Side-chain swaps in an antibody Fv modelled against a carboxymuconolactone decarboxylase-like protein

The target was a carboxymuconolactone decarboxylase-like domain-containing protein from Pseudomonadota, possibly one domain of a longer chain. The site comprised two helices near the N-terminus and the loop between them, both approached by the light chain, and the C-terminal tail, approached by the heavy chain.

Target sequence: MSFESDEKRLKKGTEILKKLNFLHKAEGSFSTDFRSHTIETLFGTVWTRPGLEIQERSMITLAGLIALNRENELRLHFRGARNLGLSKEKIEEIIFHLAHYAGWPNAVTSGKVLEEVWKEMDDEENSEG

Starting Fv: VH: QVQLQESGPGLVAPSQSLSITCTVSGFSYKRLSVNWVRQPPGKGLEWLGMIRPKGDAHYNSALKSRLSISKDNSKSQVFLKMNSLHTDDTARYYCARHRFNLPYYWGQGTTLTVSS VL: DIVLTQSPASLSASVGETVTITCRASGNINEYRAWYQQKQGKSPQLLVYYIFFLADGVPSRFSGSGSGTQYSLKINSLQPDDFGSYYCQHNKKKPTTFGGGTKLEIK

Residues were numbered sequentially along each chain, without an antibody numbering scheme. All structures and outcomes came from computation, and none was measured in an experiment. Each mutant was built on, and compared with, the best design so far, initially the starting Fv.

(1) With light-chain F52Y, computed binding went down sharply. Light-chain Phe52, in CDR-L2, had lain against target Glu7, Leu10 and Lys11. Tyrosine added only a hydroxyl, which may have been hard to accommodate there, but the mutant could not be placed reliably enough to tell.

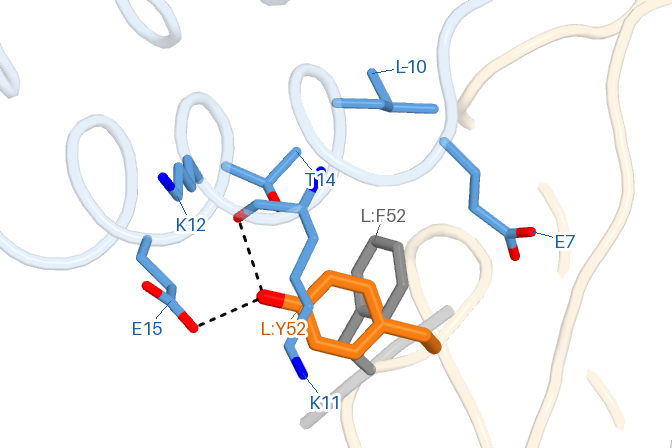
Light-chain F52Y near target Glu7, Leu10 and Lys11, with the old side chain gray, the new one orange and target residues blue. Throughout, dashed lines are the polar contacts of just the one model drawn; only those that persist from model to model count as bonds in the text.

(2) Heavy-chain F27H with light-chain K92T left the prediction essentially unchanged. In CDR-H1, histidine only grazed the target's tail, where phenylalanine had rested on Ser127. In CDR-L3, threonine lost the lysine's backbone hydrogen bond to target Lys25 and brushed Thr32. Neither swap was kept.

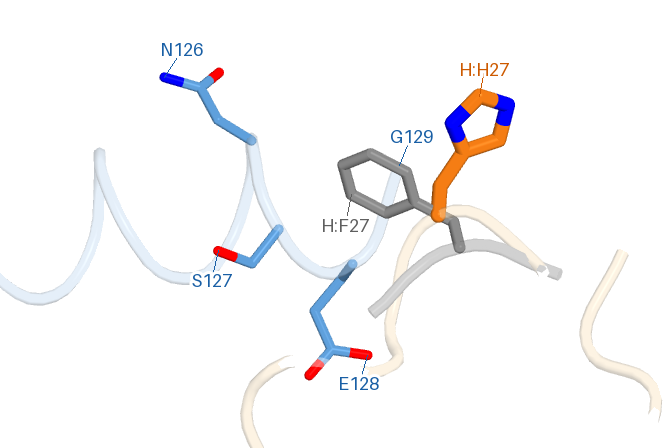
Heavy-chain F27H beside target Ser127, Glu128 and Gly129.

(3) The mutant combining heavy-chain R52K with light-chain E31V and K92Y came out ahead in the prediction. At light-chain position 31, in CDR-L1, a salt bridge to target Arg35 and contact with Thr14 gave way to nonpolar contact with Leu10. Light-chain Tyr92 hydrogen-bonded to target Thr32, replacing the backbone bond to Lys25. Heavy-chain position 52, in CDR-H2, made no lasting contact before or after. Burying valine against leucine plausibly helped, although no swap was isolated. All three were carried forward.

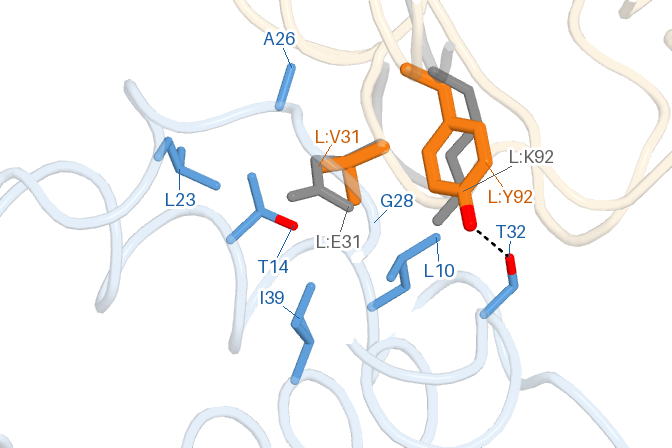
Light-chain E31V and K92Y with target Leu10, Thr14 and Thr32.

(4) Heavy-chain R31I with light-chain N30P and F52M fell far behind in the prediction. Heavy-chain Arg31 had only skimmed the tail, whereas light-chain Asn30, in CDR-L1, had touched target Arg35 and hydrogen-bonded to Ser36. Light-chain Phe52 had by now also reached target Thr14. Proline may have strained its loop and methionine lacked the ring, but no dependable model emerged to apportion the loss.

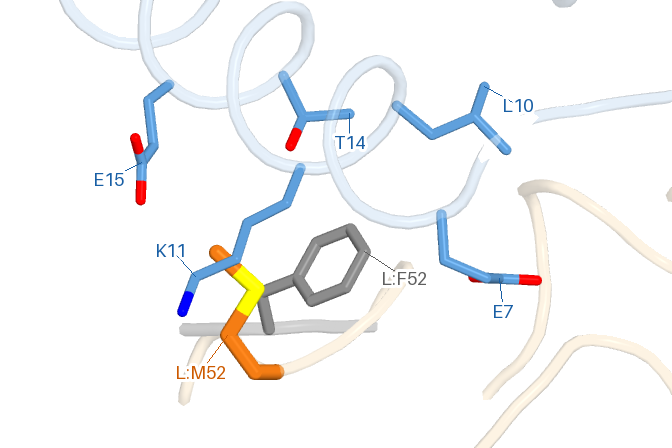
Light-chain F52M near target Glu7, Leu10, Lys11 and Thr14.

(5) Computed binding also dropped steeply with heavy-chain G26A and light-chain F52L, and the binding position was uncertain. Heavy-chain Gly26 had made no persistent target contact, so suspicion fell on the leucine, which was hydrophobic but lacked phenylalanine's flat face. An effect of alanine on the shape of CDR-H1 could not be excluded.

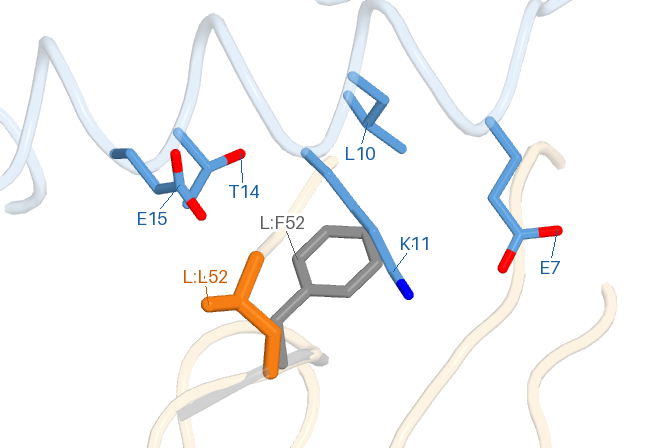
Light-chain F52L beside target Glu7, Leu10, Lys11 and Thr14.

(6) Light-chain N30T with F52M came out behind in the prediction. Threonine still touched target Arg35 but lost the hydrogen bond to Ser36. Methionine retained Lys11 and Thr14 while releasing Glu7 and Leu10, although neighbouring light-chain Ile51 picked up Leu10. Either swap could have contributed to the decline.

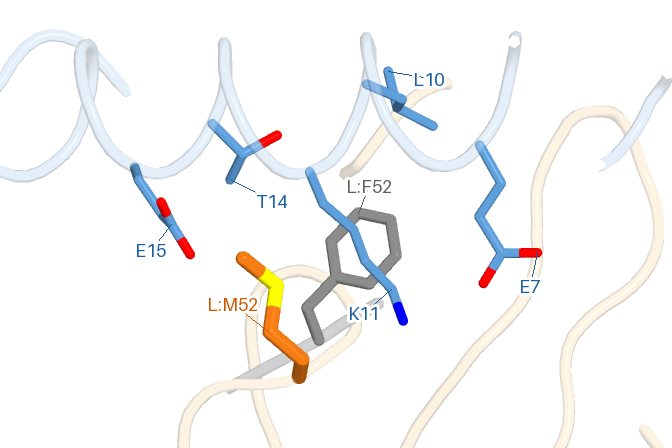
Light-chain F52M against the target helix bearing Leu10, Lys11 and Thr14.

(7) Heavy-chain N101D and light-chain V31I together raised computed binding. In CDR-H3, asparagine had scarcely reached target His24, whereas aspartate sat against it and formed a hydrogen bond. Isoleucine, one carbon larger than valine, extended its contacts from target Leu10 to Thr14 and Ile39, apparently filling a largely nonpolar patch between the helices. This mutant became the best design so far.

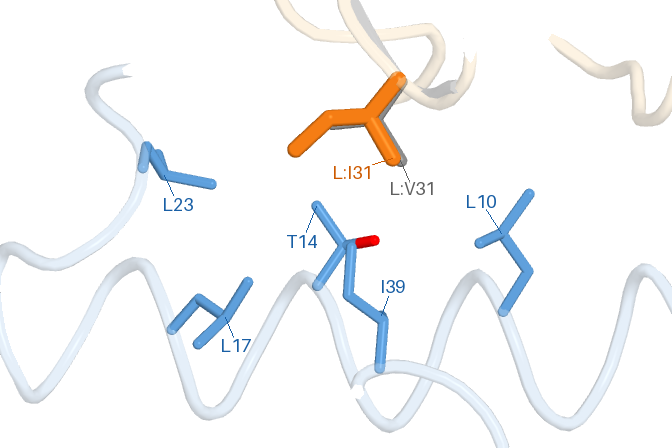
Light-chain V31I among target Leu10, Thr14 and Ile39.

(8) Light-chain Y92N made no appreciable difference to the prediction. Asparagine kept the hydrogen bond to target Thr32 and traded tyrosine's packing on Lys25 for a backbone hydrogen bond to that residue. The ring therefore seemed dispensable, although tyrosine stayed in the design.

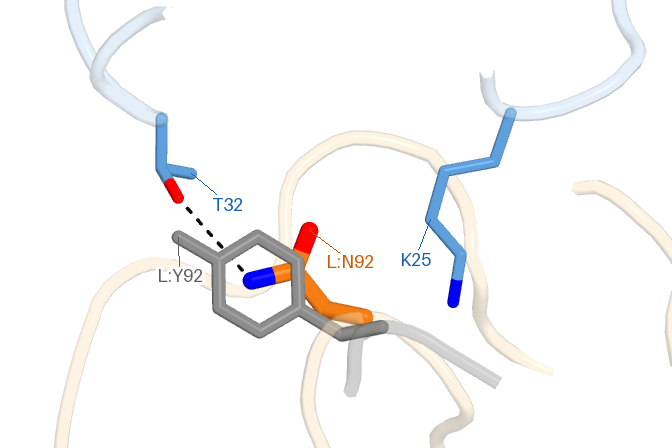
Light-chain Y92N with target Lys25 and Thr32.

(9) Computed binding went down with light-chain N30E and Y49F. Glutamate exchanged the hydrogen bond to target Ser36 for contact with Thr32 and a salt bridge to Arg35. At light-chain framework position 49, removing the hydroxyl removed a hydrogen bond to target Lys18, and light-chain Tyr92 also lost its bond to Thr32. The new charge pair apparently did not repay these losses.

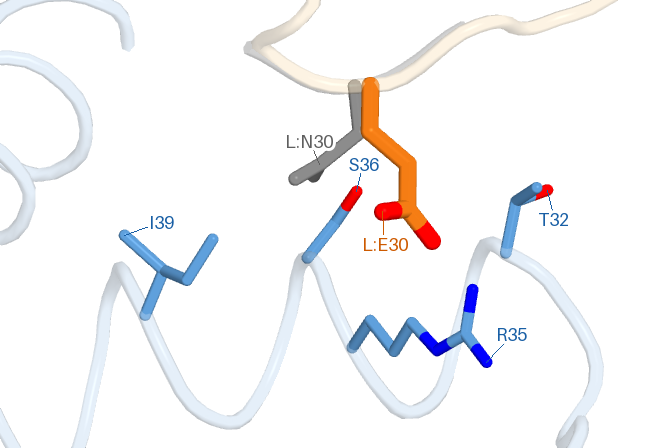
Light-chain N30E near target Thr32, Arg35 and Ser36.

(10) Light-chain N30L alone came out ahead in the prediction and was retained. Leucine gave up the hydrogen bond to target Ser36 but nestled against Thr32, Arg35 and Ser36. The gain came even though light-chain Tyr32 lost its bond to Arg35. Although these target residues were polar, their carbon atoms seemed to offer a useful surface for a nonpolar side chain.

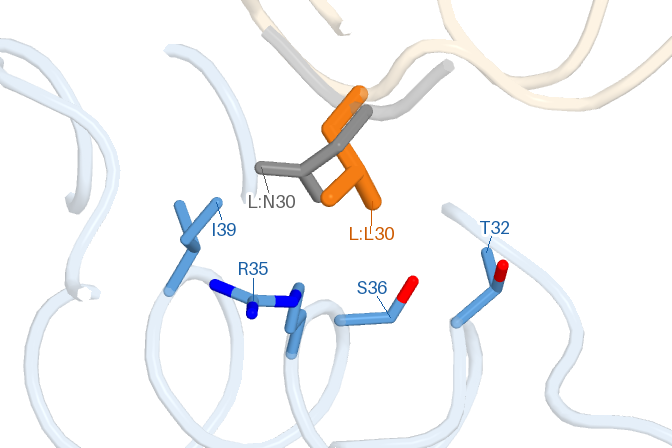
Light-chain N30L near target Thr32, Arg35 and Ser36.

(11) The light-chain mutant carrying I29V, L30S and F52Y fell behind in the prediction. Val29 just reached target Thr32, where isoleucine had made no regular contact. Serine restored the hydrogen bond to target Ser36 at the expense of leucine's broader packing. Tyr52 touched target Lys11 and Thr14 but not Glu7 or Leu10, suggesting a poorer fit than phenylalanine and offering a possible explanation for mutant 1.

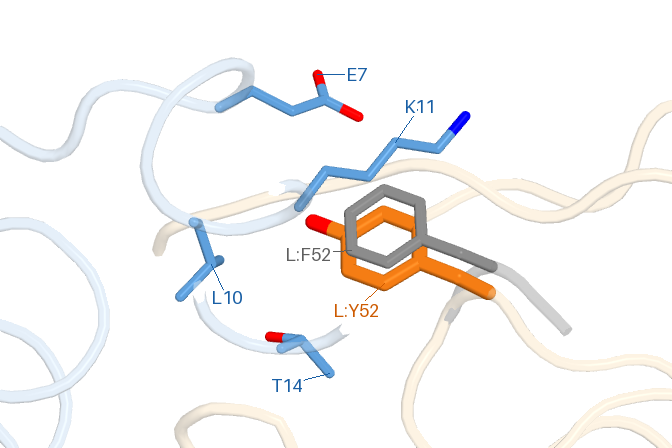
Light-chain F52Y alongside target Glu7, Leu10, Lys11 and Thr14.

(12) Light-chain L30S with I31V lowered computed binding. Serine again offered only a hydrogen bond to target Ser36, and valine held Leu10 and Ile39 but lost Thr14. Shrinking both side chains probably loosened the fit of CDR-L1, and a new salt bridge from heavy-chain Lys52 to target Glu27 did not make up the difference.

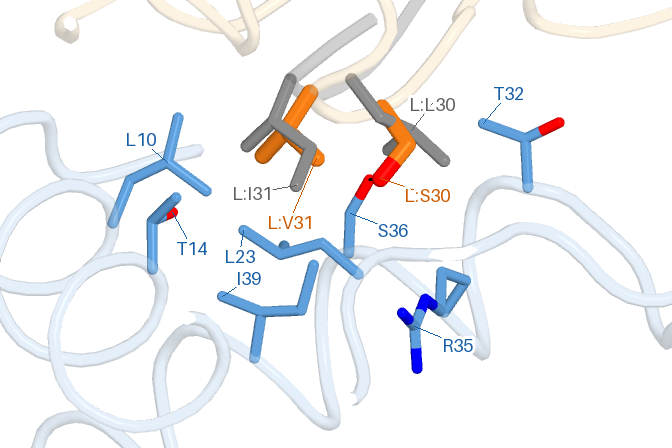
Light-chain I31V and L30S with target Leu10, Thr14, Ser36 and Ile39.

(13) The prediction held about level with light-chain Y92F, which was not adopted. In the best design so far, Tyr92 lay against target Lys25 and bonded to it through the backbone, with no remaining bond to Thr32. Phenylalanine preserved both Lys25 contacts, so the hydroxyl appeared to add little.

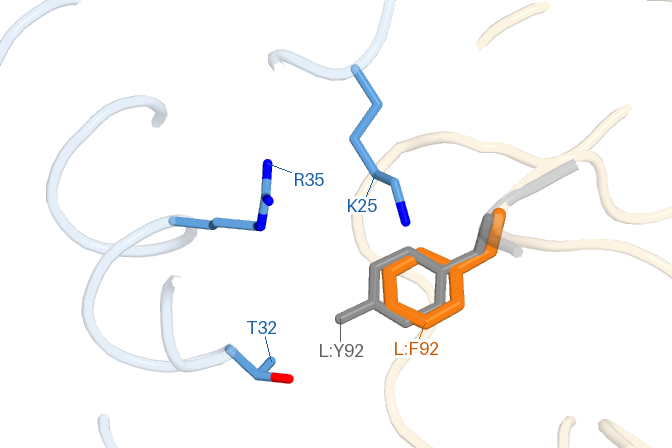
Light-chain Y92F near target Lys25 and Thr32.

(14) On its own, light-chain I31V came out behind in the prediction. Valine touched target Leu10 and Thr14 but not Ile39, and light-chain Phe53 lost target Leu23. Here and in mutant 12, valine reached only two of isoleucine's three partners. This single swap supported a role for the extra carbon in the gain of mutant 7.

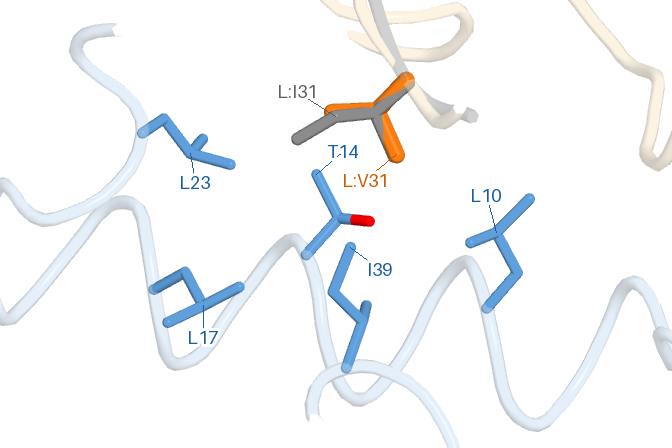
Light-chain I31V beside target Leu10, Thr14 and Ile39.

(15) Heavy-chain S28T with light-chain Y50H and F53R sent computed binding far down. Heavy-chain Ser28 had hydrogen-bonded to target Glu128. In CDR-L2, Tyr50 had rested on target Leu23, and Phe53 had covered Thr14, Glu15, Lys18 and Leu23. More polar side chains probably suited the leucine poorly, and arginine may have been repelled by Lys18, but the modelled complex was too uncertain to check.

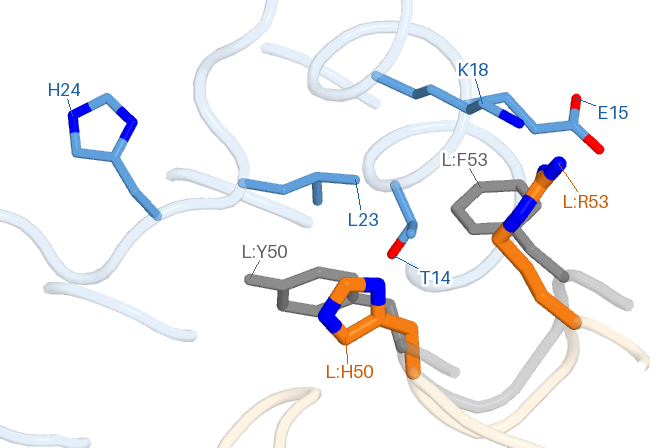
Light-chain F53R and Y50H near target Glu15, Lys18 and Leu23.

(16) Light-chain F52D with F53N finished well behind in the prediction, by a large margin. Aspartate formed a salt bridge with target Lys11, and asparagine touched and hydrogen-bonded to Lys18. However, the two phenylalanines had also covered target Glu7, Leu10, Thr14, Glu15 and Leu23. Well-matched polar partners seemed a poor substitute for broad aromatic packing along this helix.

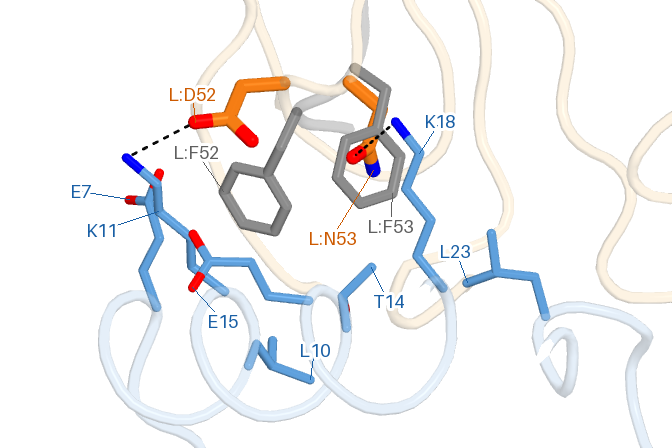
Light-chain F53N and F52D along target Leu10, Lys11, Thr14 and Lys18.

(17) Computed binding declined with light-chain Y32F. This CDR-L1 ring kept its contact with target Lys25 and added His24. The tyrosine had no hydrogen bond to the target in the best design so far, so the contacts did not explain the result.

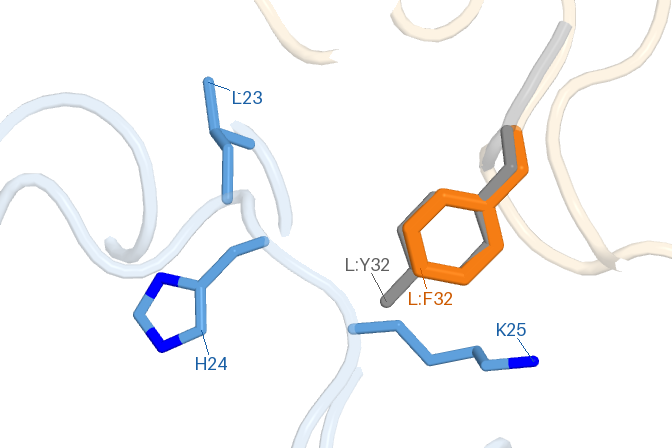
Light-chain Y32F beside target His24 and Lys25.

The best design overall was mutant 10, which differed from the starting Fv by heavy-chain R52K and N101D and light-chain N30L, E31I and K92Y. It came out far ahead of the start in the prediction, with moderate confidence in the modelled interface.

Final Fv: VH: QVQLQESGPGLVAPSQSLSITCTVSGFSYKRLSVNWVRQPPGKGLEWLGMIKPKGDAHYNSALKSRLSISKDNSKSQVFLKMNSLHTDDTARYYCARHRFDLPYYWGQGTTLTVSS VL: DIVLTQSPASLSASVGETVTITCRASGNILIYRAWYQQKQGKSPQLLVYYIFFLADGVPSRFSGSGSGTQYSLKINSLQPDDFGSYYCQHNYKKPTTFGGGTKLEIK

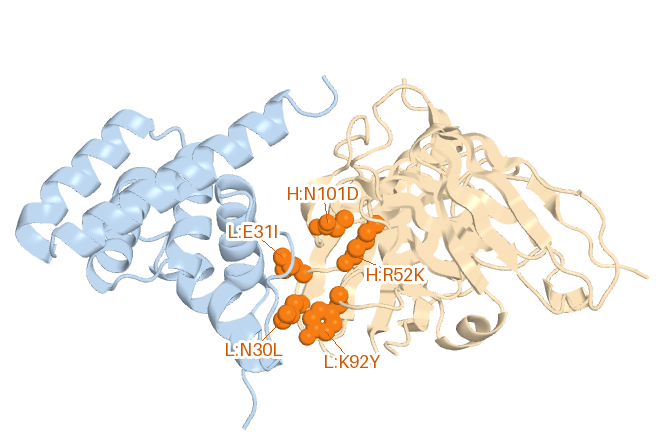
The whole final complex, with the target pale blue, the binder pale orange and side chains that differ from the start as orange spheres.

The predictions favored a binder that covered the target's helices with nonpolar side chains, despite their many charges. On the light chain, this meant Phe52 over target Glu7, Leu10, Lys11 and Thr14, Ile31 reaching Leu10, Thr14 and Ile39, and Leu30 against Thr32, Arg35 and Ser36. Light-chain Phe53 and Tyr50 covered target Leu23, although their importance was inferred only from combined swaps. Tyrosine was preferred to phenylalanine at light-chain position 32, whereas position 92 accepted tyrosine, phenylalanine or asparagine.

Polar contacts accompanied this core, from heavy-chain Asp101 to target His24, heavy-chain Ser28 and Arg31 to Glu128, and light-chain Tyr49 to Lys18, but none was tested alone. The changes to avoid, according to the predictions, were replacing the CDR-L2 rings, adding a hydroxyl to light-chain Phe52, shrinking light-chain Leu30 or Ile31, and giving up broad packing for a single hydrogen bond or salt bridge.